A minibinder against XoxI

The target is XoxI from Streptomyces.

Target sequence: MASTSVSRVVHASPEAVWNLIGGFHSLPDWLPYISESLSEQGGRARRLTNADGEVIIEQLTAYNLQGRSYSYAILQAPFPVTGYLSTLRVHALPGRPEAAEVQWSGRFVPEGVSDEEAEALFAGIYRDGLDALAAAIETR

Starting binder sequence: MNREEYKGILEEDMSEKVLDIYMGPEGQKKLKEVAEEMGFNYEDLTPQQKFNFAELVVLEQLMKEQ

All structures, and every verdict on whether a mutation strengthens, weakens or preserves binding, are computed rather than measured.

The first round puts aspartate in place of Glu11 and lysine in place of Gln48 in the binder, giving a predicted improvement on the starting design. In the binder's opening loop, the shorter Asp11 hydrogen-bonds to target Ser39 but gives up the glutamate's contacts with target Glu40, Gly42 and Gly43. On the third helix, Lys48 forms a salt bridge with target Asp29, where the glutamine had no lasting partner. The charge pair is a plausible source of the gain, though neither mutation is tested alone. Both are carried forward.

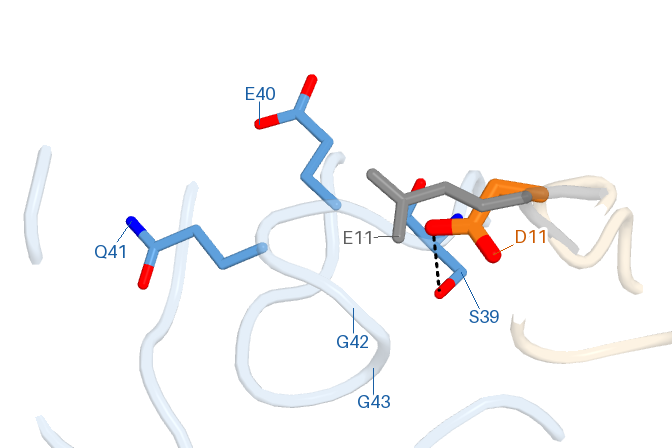
Aspartate in place of binder Glu11 near target Ser39, Glu40 and Gly42, with the old side chain gray, the new one orange and the target's residues blue. Only one of the repeated predictions is pictured each time, with dashes for its possible hydrogen bonds; only those that persist from model to model count as bonds in the text.

With tryptophan in place of Leu59 and tyrosine in place of Glu65, the binder is predicted to underperform the running best by a wide margin. Both sit on its third helix, Leu59 against target Gly23, Phe24 and Tyr63, and Glu65 just grazing target Arg44. The variant cannot be placed reliably on the target, so crowding by the large indole ring is only a conjecture. Neither mutation is kept.

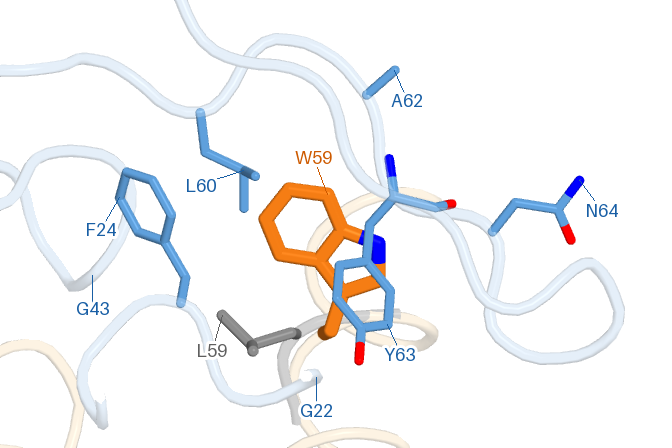
Tryptophan in place of binder Leu59, overlaid on the earlier design's pose near target Gly22, Phe24 and Tyr63.

Histidine in place of binder Ile9 leaves predicted binding basically where it was. Either loop residue pairs its backbone with that of target Ser39, a hydrogen bond that presumably depends little on the side chain. The running best keeps isoleucine.

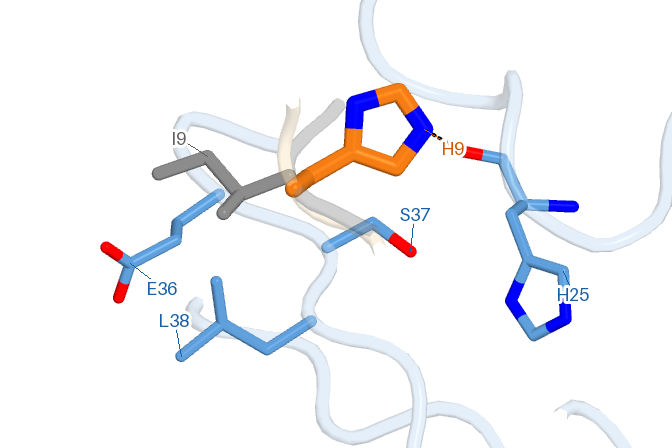
Histidine in place of binder Ile9 near target Glu36, Ser37 and Leu38.

When the binder carries glutamine in place of Lys7 and aspartate in place of Glu55, the modelled complex appears far less stable than the running best. Loop position 7 has no persistent contact before or after. Glu55, on the third helix, lies against target Gly23 and hydrogen-bonds to the backbone of target His25, whereas Asp55 only brushes the glycine. One methylene shorter, aspartate probably cannot reach that backbone, although the other mutation may share the blame. Both are dropped.

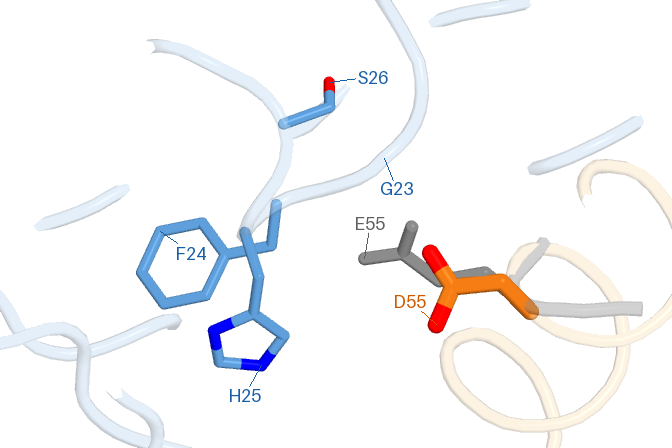
Aspartate in place of binder Glu55 near target Gly23, Phe24 and His25.

Given phenylalanine in place of Met38 and lysine in place of Phe40, the binder is expected to fall short of the running best. On its second helix, Phe38 retains the contact with target Leu65 and adds target Glu15 and Gln66. In the following loop, Lys40 stays against target Glu15 but loses target Ala16. No salt bridge forms, so the lysine may surrender aromatic packing for little return. The pair is discarded.

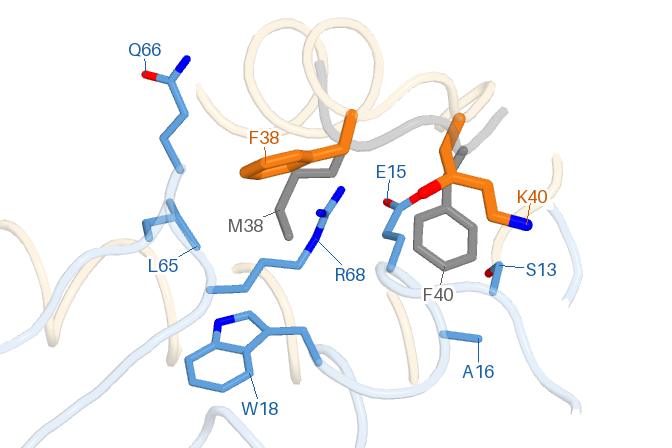
Phenylalanine in place of binder Met38 and lysine in place of Phe40, near target Glu15, Ala16 and Leu65.

As a result of isoleucine in place of binder Leu62, predicted affinity increases. This third-helix residue keeps its packing and backbone hydrogen bond with target Arg44 but leaves target Gly43. Elsewhere, binder Asp11 gains contacts with target Leu38 and the Ser39 backbone, and binder Met14 meets target His25. In exchange, binder Ile9 loses its bond to target Ser39, and binder Phe40 leaves target Ala16. These trades offer no clear explanation for the gain. Ile62 joins the running best.

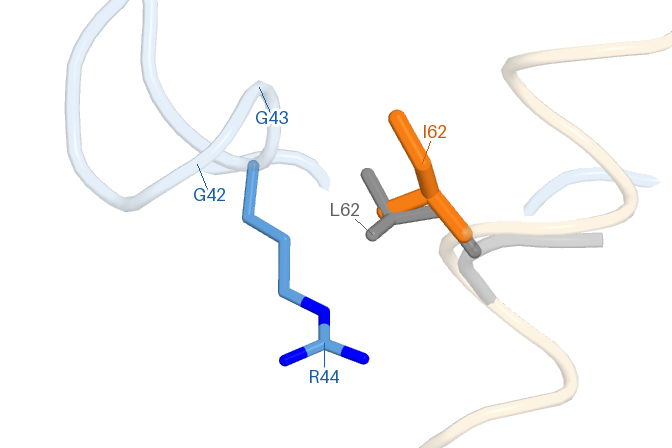
Isoleucine in place of binder Leu62 near target Gly42, Gly43 and Arg44.

Lysine in place of Phe40 and tryptophan in place of Glu60 make what is predicted to be a far poorer binder than the running best. Binder Lys40 still touches target Glu15, and Trp60 on the third helix adds target Tyr63 to the existing contact with target Leu65, while contacts around the opening loop shift. The added packing does not account for the loss. Lys40 has now appeared in two poorer variants, which makes it suspect without isolating it. Neither mutation is retained.

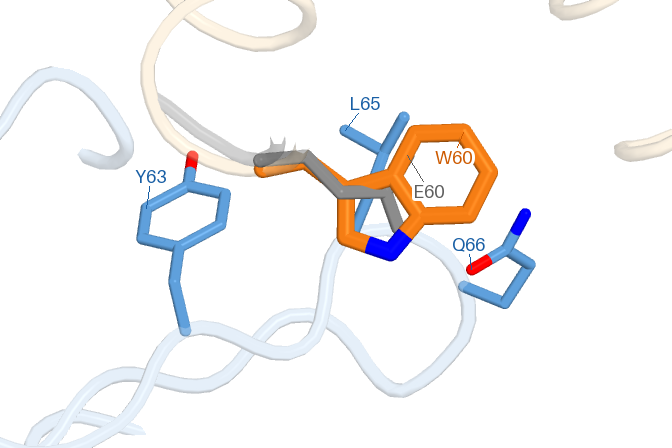
Tryptophan in place of binder Glu60 near target Tyr63, Leu65 and Gln66.

With phenylalanine in place of Met14, the binder is computed to match the running best. On the first helix, the ring stays against target His25 and exchanges target Ser39 for Gly42 and Gly43. Binder Leu10 moves from target His25 to Leu38, and binder Asp11 shifts toward target Gly42. Gains and losses seem to cancel, and Met14 stays.

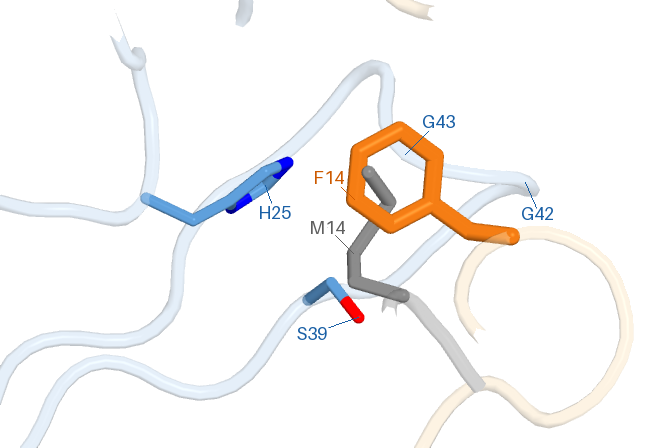
Phenylalanine in place of binder Met14 near target His25, Ser39, Gly42 and Gly43.

Phenylalanine in place of both Leu10 and Leu59 in the binder pushes predicted binding sharply downward. Leu10 in the loop rests on target His25, and Leu59 on target Gly23, Phe24 and Tyr63, but the variant yields no trustworthy complex for comparison. A second setback with an aromatic residue at binder position 59 suggests limited room there, though each came with another mutation. Both leucines remain.

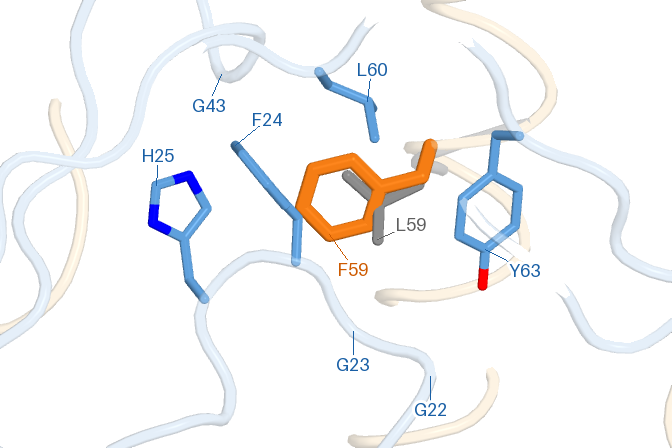
Phenylalanine in place of binder Leu59 near target Gly23, Phe24 and Tyr63.

Carrying methionine in place of binder Phe53 and leucine in place of Ile62, the modelled complex appears more stable than the running best. On the third helix, Leu62 regains target Gly43, while position 53 only skims target Asn19 with either side chain. Among other shifts, binder Ile9 recovers its backbone bond to target Ser39. Both mutations are kept, so the new running best differs from the first round's design only by Met53. That points to methionine as helpful, for reasons its faint contact does not reveal.

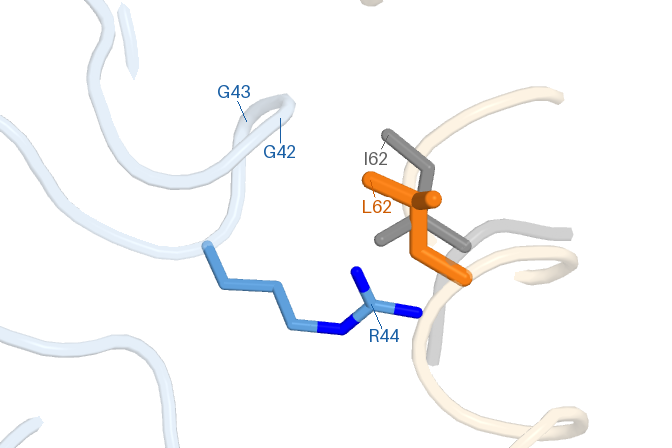
Leucine in place of binder Ile62 near target Gly42, Gly43 and Arg44.

Given arginine in place of Lys7 and alanine in place of Gln49, the binder is expected to bind less well than the running best. Binder Lys7 by now touches target Pro28 and makes a backbone hydrogen bond to target Asp29, and arginine holds neither. On the third helix, Ala49 preserves the backbone bond to target Asn19 but loses the glutamine's packing against it. Binder Glu37 also loses its hydrogen bond to target Gln66. Either mutation could be responsible, and both are dropped.

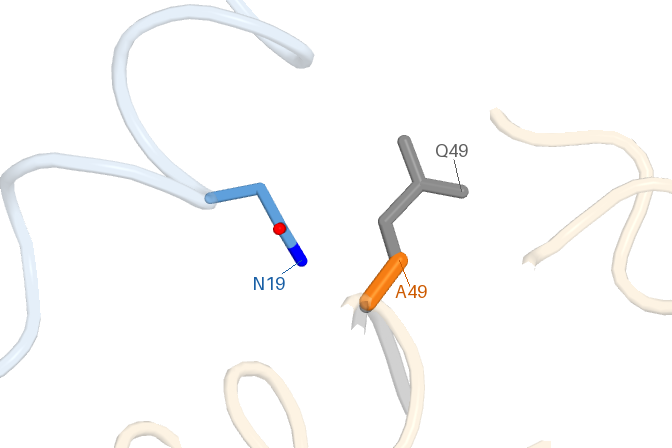
Alanine in place of binder Gln49 beside target Asn19.

With tyrosine in place of binder Met14 and isoleucine in place of Val57, predicted affinity holds. Tyr14 keeps target Gly43 and adds target His25, while Ile57 on the third helix loses a marginal contact with target Leu65. Binder Leu10 and Glu55 shed some contacts, perhaps offsetting the ring's extra packing. The running best is unchanged.

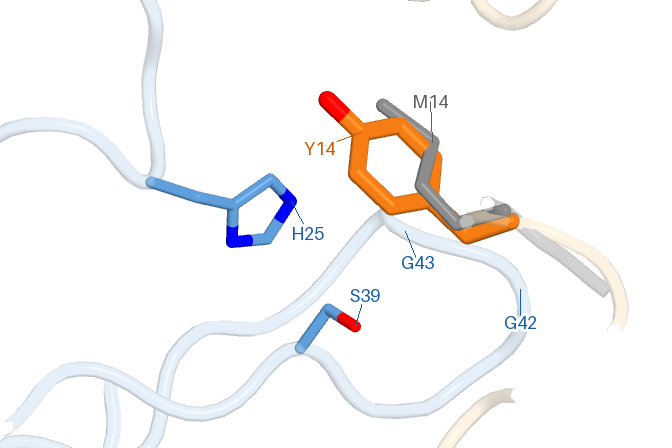
Tyrosine in place of binder Met14 near target His25 and Gly43.

Proline in place of Glu60 gives a binder predicted to be far poorer than the running best. Glu60 lies along target Tyr63 and Leu65, whereas the variant finds no dependable binding position. Proline lacks the amide hydrogen that a helix needs, so it probably distorts the third helix and displaces neighbouring interface residues. Glutamate stays.

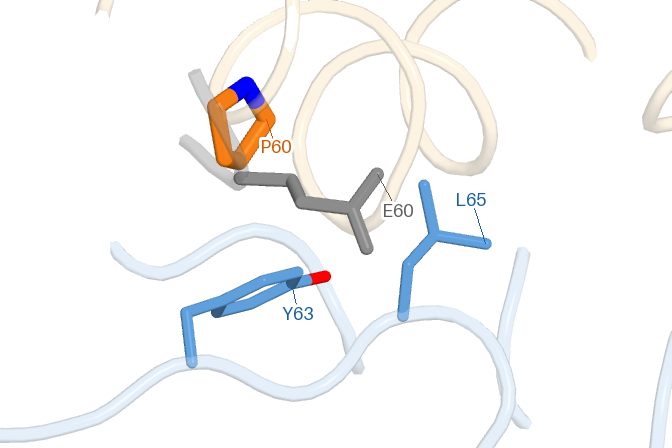
Proline in place of binder Glu60, overlaid on the earlier design's pose near target Tyr63 and Leu65.

With histidine in place of Leu62, the binder is predicted to fall far behind the running best. His62 keeps the contacts with target Arg44 and trades target Gly43 for packing and a hydrogen bond at target Gly42. Other contacts appear too, although binder Val34 leaves target Leu65. The contacts do not explain so large a drop, but since leucine and isoleucine both fare well, the site may prefer an aliphatic group to a polar ring. Leu62 is retained.

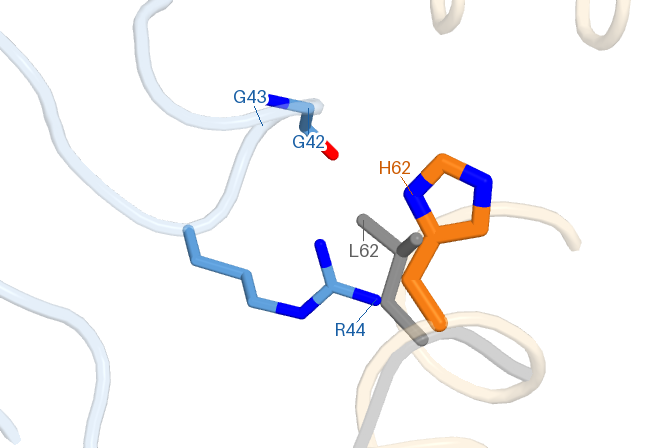
Histidine in place of binder Leu62 near target Gly42, Gly43 and Arg44.

Asparagine in place of binder Leu10 and valine in place of Asn52 drive computed binding steeply downward, leaving no credible model of the complex. Leu10 covers target His25 and Ser39, while Asn52 on the third helix hydrogen-bonds to both the backbone and side chain of target Asn19. Valine's side chain cannot make such bonds, and asparagine is a poor substitute for leucine's nonpolar surface, so either loss could matter. Neither mutation goes forward.

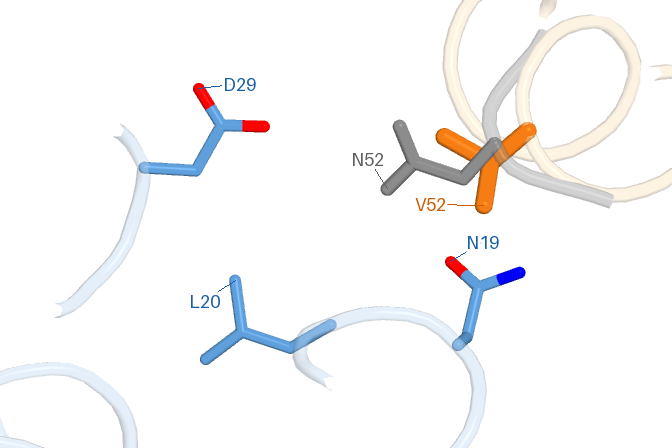
Valine in place of binder Asn52 near target Asn19, Leu20 and Asp29.

Carrying tyrosine in place of both Asp11 and Asp13 of the binder, the modelled complex appears less stable than the running best. Tyr11 still touches target Ser39 but loses the hydrogen bonds to it and to target Gly42, while Tyr13 on the first helix settles against that glycine. Binder Ile9 and Leu10 lose contacts as well, suggesting that the bulky pair loosens the loop. Both aspartates remain.

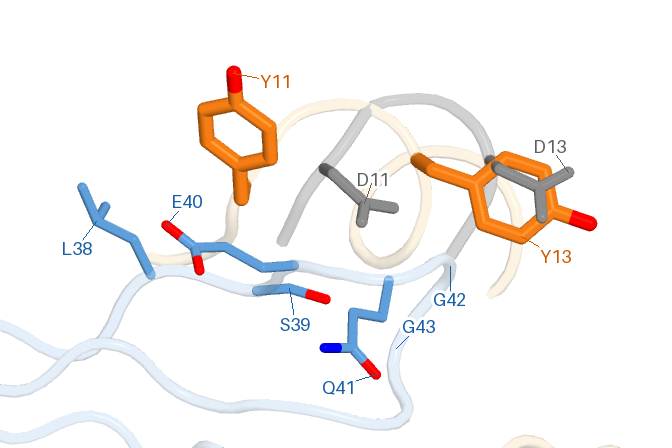
Tyrosine in place of binder Asp11 and Asp13 near target Leu38, Ser39 and Gly42.

The best design overall comes from the tenth round. It differs from the start by Asp11, Lys48 and Met53 and is predicted to bind far better, with a confidently modelled interface.

Final binder sequence: MNREEYKGILDEDMSEKVLDIYMGPEGQKKLKEVAEEMGFNYEDLTPKQKFNMAELVVLEQLMKEQ

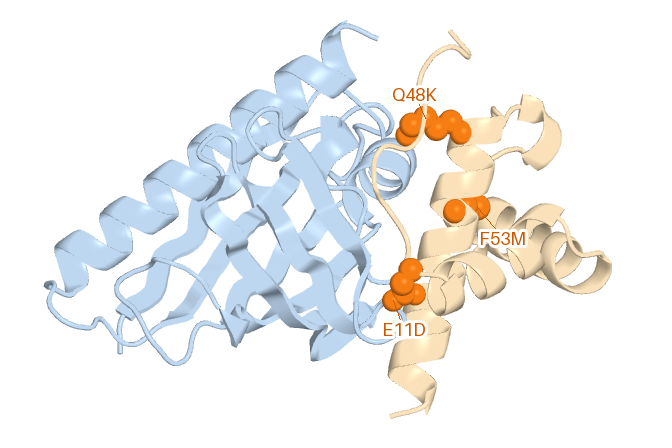
The whole final complex, with the target pale blue, the binder pale orange and the side chains that differ from the start as orange spheres.

The predictions favor a binder whose intact third helix carries most of the interface. Its aliphatic side chains are Leu59 against target Gly23, Phe24 and Tyr63, and leucine or isoleucine at 62 against target Arg44, supported by the untested binder Leu56 and Met63. Its polar side chains are Lys48 for target Asp29, Gln49 and Asn52 for target Asn19, and Glu55 for the backbone of target Phe24 and His25. Methionine is favored at binder position 53 despite little direct contact.

The binder's opening loop adds a second grip around target Ser39, through backbone pairing at position 9, nonpolar packing at 10 and a small hydrogen-bonding side chain at 11. Binder position 9 tolerates histidine and position 14 tolerates aromatic rings, without predicted gain. The clearest things to avoid in the binder are proline at 60 and histidine at 62. On the weaker evidence of paired mutations, the predictions also disfavor aromatic rings at 59, lysine at 40, tyrosine at 11, and side chains at 49, 52 and 55 too short or too nonpolar to engage their partners.